# Reshaping a minibinder against a ribosomal protein acetyltransferase

The starting design was an 88-residue helical minibinder, seated against a largely helical surface of ribosomal protein S18-alanine N-acetyltransferase from Thermoprotei. Nothing was tested in a lab: all structures and effects on binding are a model's predictions.

Target sequence: MCYKRTPICCIRVRTVDISDLREVYDIEIKSFGKDAYPFELLLYYYIISREYFIVLECINRIVGYAIGVLEHINGKRGHVISIAIHPLYRRMGLGRILMSELEKRLYSSGAKYIYLEVKETNNVAINLYKSLGYVIMKRIRKYYGCEDGFLMVKQIGKEHLS

Starting binder: MFGKINGKEMYEYLEERIEAAISSSDSVDEEVVEDFMDRLEEASSDDVEELMEIVEEVLEEYGLENDEEITIILKLVLFAYYLKKFLF

The binder's fourth helix laid Lys75, Leu76, Phe79 and Tyr82 across a hydrophobic patch formed by target Leu43, Tyr44, Ile47 and Ile48. From the third helix, Glu49 hydrogen-bonded to target Tyr46. In the N-terminal loop, Phe2 rested on target Leu41, Tyr44 and Tyr45, while Met10 in the first helix met target Glu40.

## Trial 1: Lys4Gly + Tyr13Trp + Leu76Met

Lys4Gly + Tyr13Trp + Leu76Met came out ahead in the prediction and became the working design. Neither Lys4 nor Tyr13 had held a lasting contact. Now the larger ring of Trp13 reached target Tyr44, and Gly4 grazed target Lys34 and Ala36. Met76 traded leucine's packing against target Ile48 for light contact with that residue and Tyr44. No single mutation can take the credit.

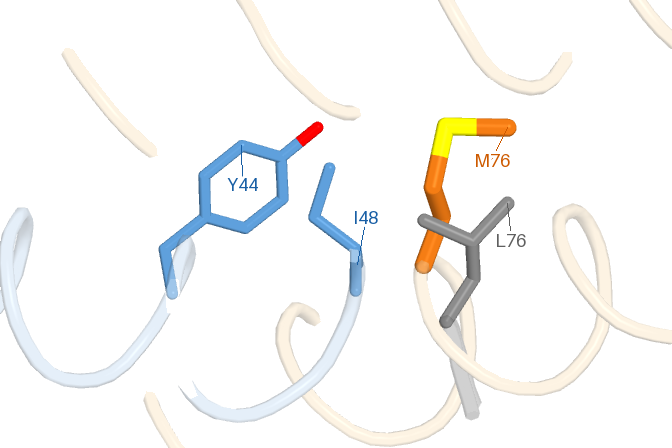
Leu76Met beside target Tyr44 and Ile48, with the old side chain gray, the new one orange and target residues blue. Throughout, dashed lines are the polar contacts of just the one model drawn; the discussion ignores those that don't recur across predictions.

## Trial 2: Met52Leu

Met52Leu left predicted affinity about the same and was not kept. Methionine had brushed target Ile47, and leucine brushed both Tyr46 and Ile47, so one loosely engaged hydrophobic side chain replaced another.

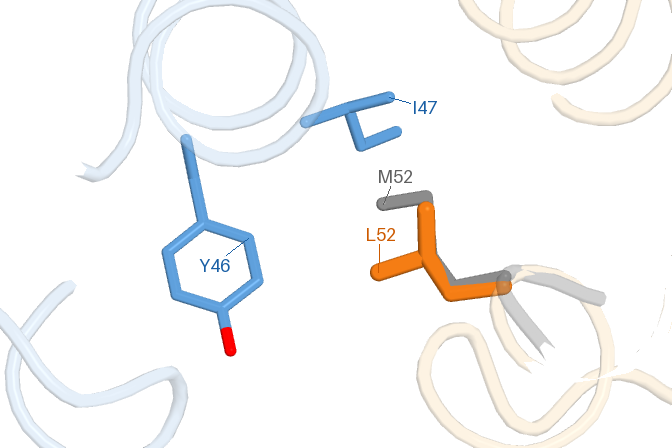
Met52Leu near target Tyr46 and Ile47.

## Trial 3: Phe2Leu

Phe2Leu was predicted to boost binding and was carried forward. Both side chains nestled against target Tyr37 and Leu41, but with leucine, binder Gly4 gained a backbone hydrogen bond to target Ala36. The smaller side chain may have let the loop settle differently.

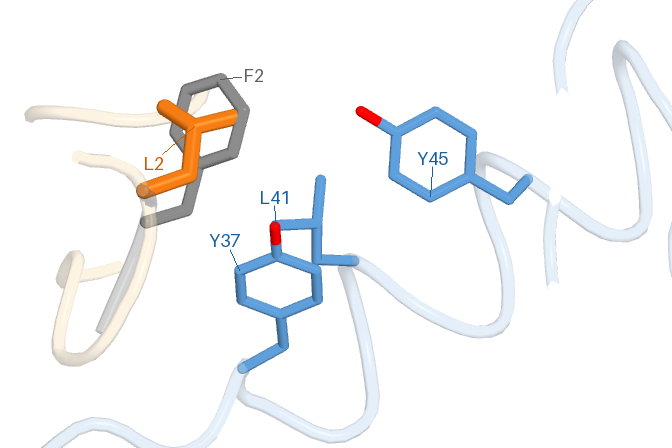
Phe2Leu with target Tyr37, Leu41 and Tyr45.

## Trial 4: Met10Ile

Met10Ile was predicted to be tolerated, without a gain, so methionine stayed. Isoleucine preserved the packing against target Glu40 and Leu41 but gave up Pro38, apparently at little cost.

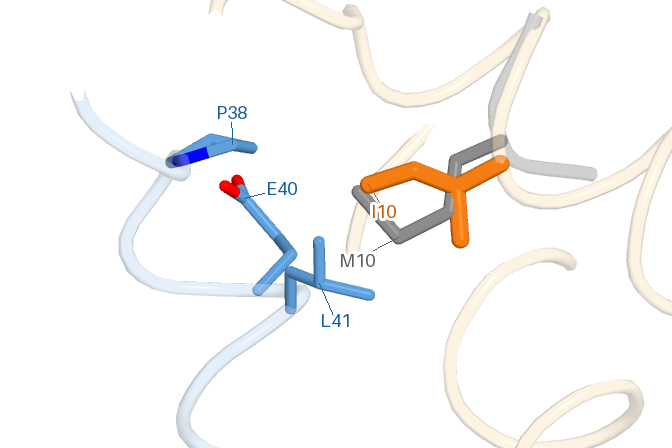
Met10Ile beside target Pro38, Glu40 and Leu41.

## Trial 5: Gly7Asn

With Gly7Asn the modelled interaction got stronger, and the mutation joined the working design. Glycine had made no consistent contact, whereas asparagine leaned on target Glu40. A small polar amide plausibly suits this acidic neighbor.

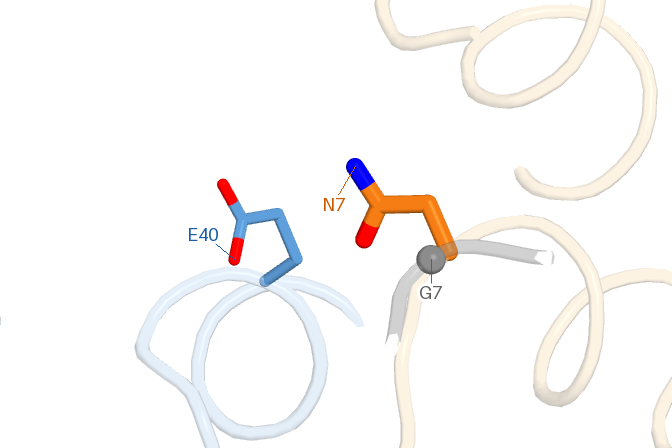
Gly7Asn next to target Glu40.

## Trial 6: Gly4Lys + Trp13Tyr + Ile72Asn

Predicted affinity was far lower with Gly4Lys + Trp13Tyr + Ile72Asn, which was discarded. The two reversions lost the backbone bond to target Ala36 and the ring packing against target Tyr44. Position 72 moved its faint contact from target His72 to Ile48, and binder Leu2, Ile5 and Met52 also lost packing. The damage cannot be pinned on one mutation.

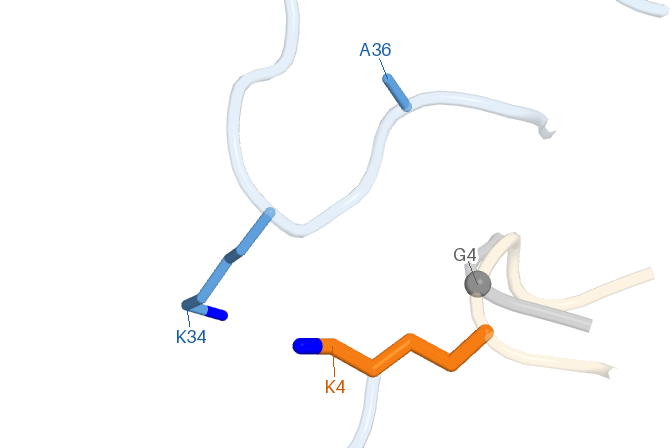
Gly4Lys near target Lys34 and Ala36.

## Trial 7: Leu2Phe

Leu2Phe came out about level in the prediction, and leucine remained. Phenylalanine covered the same target residues, Tyr37 and Leu41, while the bond between binder Gly4 and target Ala36 disappeared. Leucine's earlier advantage thus seems to depend on context, and that bond alone does not explain the outcomes.

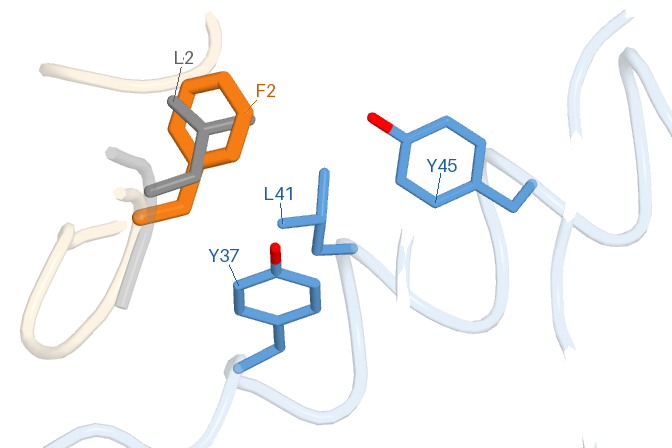
Leu2Phe with target Tyr37, Leu41 and Tyr45.

## Trial 8: Met10Val + Ile72Asn + Leu87Asn

Met10Val + Ile72Asn + Leu87Asn was predicted to be highly damaging and was dropped. Val10 only skimmed target Pro38, where methionine had pressed against Glu40 and Leu41. Asn72 stayed loosely engaged, and Asn87 lost leucine's light touch on target Glu40. The binder shifted: Met1 gained contacts, including a backbone bond to target Glu117, but Leu2, Gly4 and Ile5 all lost some. Reduced hydrophobic bulk may have unseated it.

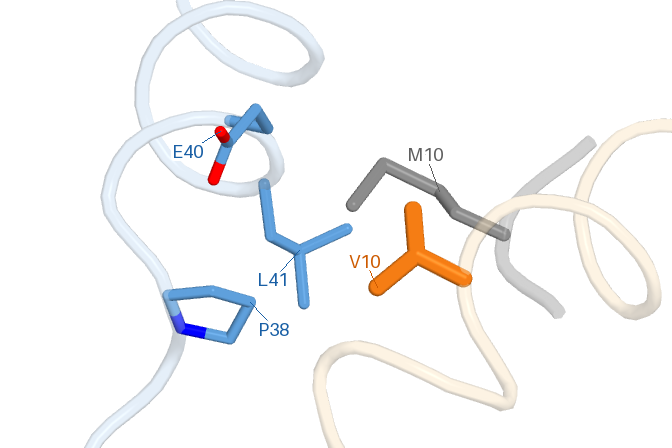
Met10Val beside target Pro38, Glu40 and Leu41.

## Trial 9: Gly4Thr + Met10Ala + Glu49Ile

Gly4Thr + Met10Ala + Glu49Ile fell far behind in the prediction and was rejected. The old residues had supplied hydrogen bonds to target Ala36 and Tyr46 and packing against Ile18, Glu40 and Leu41. The variant could not be placed reliably, perhaps because several footholds changed at once.

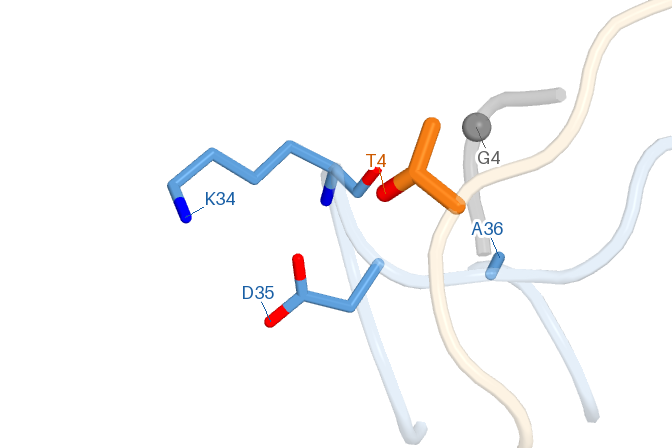
Gly4Thr laid onto the earlier design's pose, near target Lys34, Asp35 and Ala36.

## Trial 10: Met10Tyr

Met10Tyr alone was predicted to diminish binding sharply and was not kept. Tyrosine retained target Leu41 but lost Glu40. Binder Leu2 also parted from target Tyr37, Gly4 from target Ala36, and Val48 from target Leu43. Since isoleucine had been tolerated here, the rigid ring was probably too bulky.

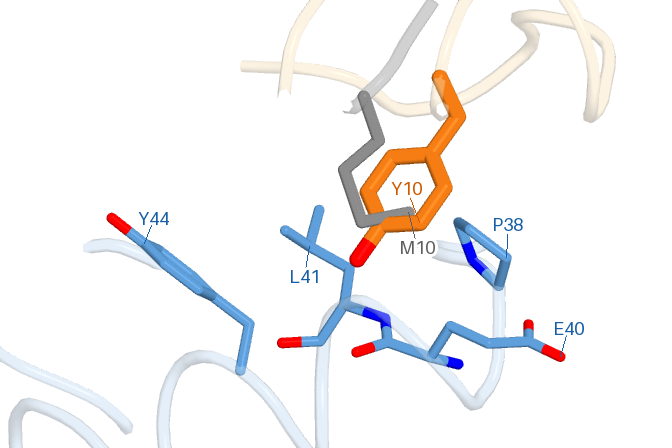
Met10Tyr among target Pro38, Glu40, Leu41 and Tyr44.

## Trial 11: Trp13Ala + Glu68Arg

The modelled interaction got much weaker with Trp13Ala + Glu68Arg, and the working design stood. Alanine gave up tryptophan's hold on target Tyr44. Glu68 had lain against target His72 and formed a salt bridge with target Lys76, which a positive arginine cannot do. The binder adopted a different pose, with Arg68 at target Asp35, Tyr143 and Tyr144. Either mutation could have been responsible.

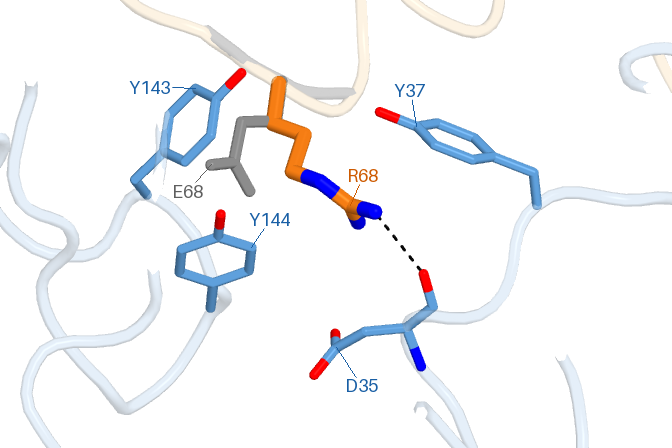
Glu68Arg with the old binder laid onto the new pose, near target Asp35, Tyr37, Tyr143 and Tyr144.

## Trial 12: Met10Ile + Leu14Val

Met10Ile + Leu14Val was predicted to be advantageous, and both were adopted. Position 10 moved from target Glu40 and Leu41 to Pro38, while Val14 kept leucine's contact with target Tyr44. Binder Trp13 now reached target Leu41, Arg17 hydrogen-bonded to target Tyr44, and Leu83 met target Glu40. Met10Ile had been neutral in an earlier design, so the smaller valine, or the pairing, may have let these neighbors fit more closely.

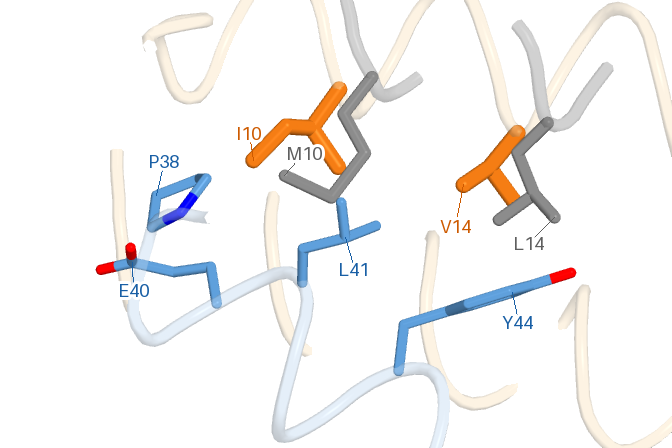
Met10Ile + Leu14Val with target Pro38, Glu40, Leu41 and Tyr44.

## Trial 13: Met1Tyr + Lys75Leu

Met1Tyr + Lys75Leu gave far lower predicted affinity and was set aside. Met1 had rested on target Tyr143, and Lys75 on target Ile47 and Ile48. Leucine might seem a natural partner for isoleucines, but no dependable pose emerged, so the contacts leave the cause unresolved.

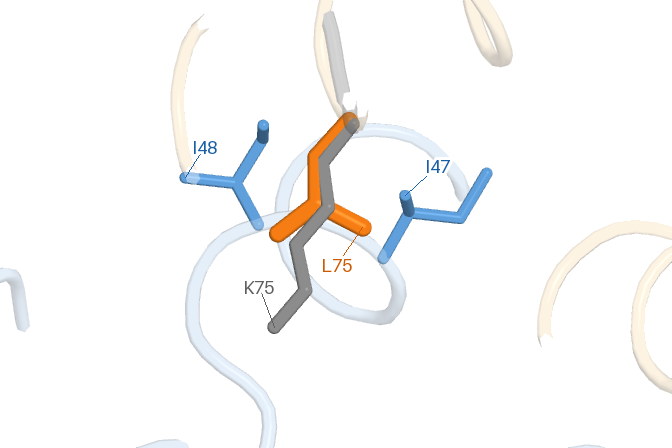
Lys75Leu laid onto the earlier design's pose, beside target Ile47 and Ile48.

## Trial 14: Glu49Leu

Glu49Leu made little difference to predicted binding and was not retained. Leucine lost the hydrogen bond to target Tyr46 but still lay against its ring and added target Ile18. The hydrophobic contact may have offset the missing bond.

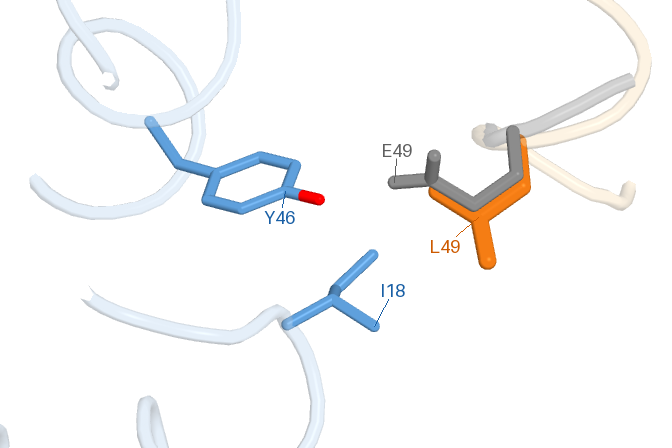
Glu49Leu beside target Ile18 and Tyr46.

## Trial 15: Ile5Met + Glu49Leu + Glu69Asp

The modelled interaction held roughly steady with Ile5Met + Glu49Leu + Glu69Asp, leaving the working design unchanged. Leu49 repeated its exchange, position 5 still only grazed target Pro38, and position 69 stayed disengaged. New packing between binder Met52 and target Tyr46 brought no evident gain.

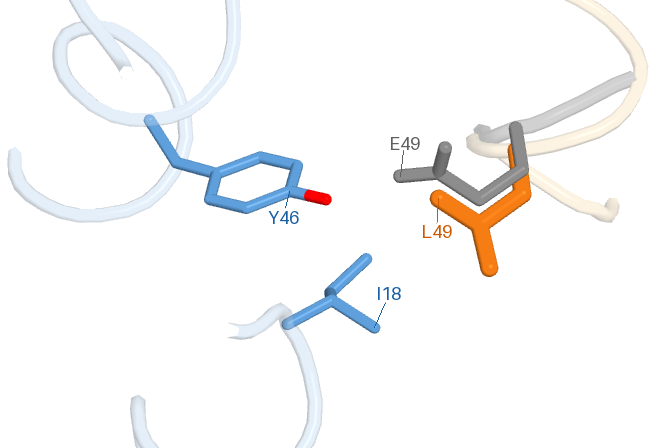
Glu49Leu with target Ile18 and Tyr46.

## Trial 16: Ile5Leu + Glu68Arg + Met76Phe

Ile5Leu + Glu68Arg + Met76Phe came out far behind in the prediction and was discarded. Its placement was too uncertain to read new contacts. Ile5 had brushed target Pro38, Met76 had sat against target Tyr44, and Glu68 had bonded to target His72 and Lys76. Charge reversal at 68 is again a suspect, though it was never tried alone.

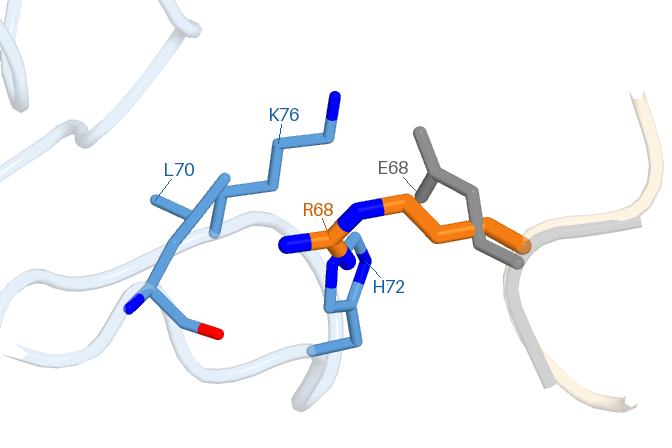
Glu68Arg laid onto the earlier design's pose, near target Leu70, His72 and Lys76.

## The final design

The best design came from trial 12 and carried Phe2Leu + Lys4Gly + Gly7Asn + Met10Ile + Tyr13Trp + Leu14Val + Leu76Met. It finished far ahead of the start in the prediction, with a confidently modelled interface.

Final binder: MLGGINNKEIYEWVEERIEAAISSSDSVDEEVVEDFMDRLEEASSDDVEELMEIVEEVLEEYGLENDEEITIILKMVLFAYYLKKFLF

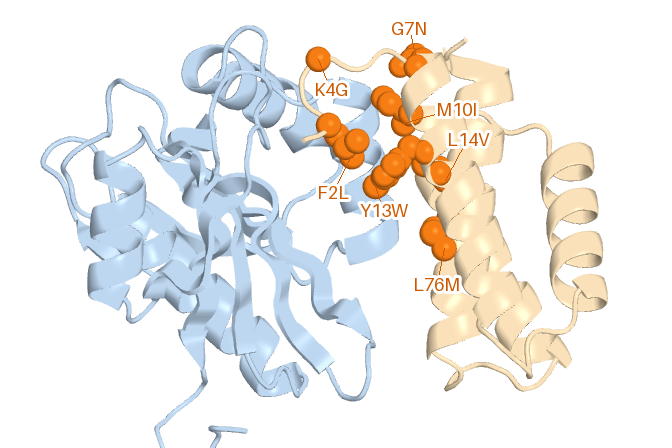
The final complex, with the target pale blue, the binder pale orange and side chains that differ from the start as orange spheres.

## What this target wants

The predictions favor hydrophobic cover around target Tyr44, supplied by binder Trp13, Val14, Met76 and Phe79, with a hydrogen bond from Arg17. Binder Val48, Met52, Ile72, Lys75 and Tyr82 extend that cover over target Leu43, Ile47 and Ile48.

Near the binder's N-terminus, they favor leucine at 2 (though phenylalanine later did about as well), glycine at 4 beside the target backbone, asparagine at 7, and a medium-sized hydrophobic residue at 10. Glutamate at binder position 68 complements target His72 and Lys76, while binder position 49 accepts glutamate or leucine.

The clearest thing to avoid is tyrosine at binder position 10. Valine or alanine there, side chains at 4, smaller residues at 13, arginine at 68, asparagine at 72 and Met1Tyr + Lys75Leu also accompanied large predicted losses, but only in combinations, so their individual costs remain uncertain.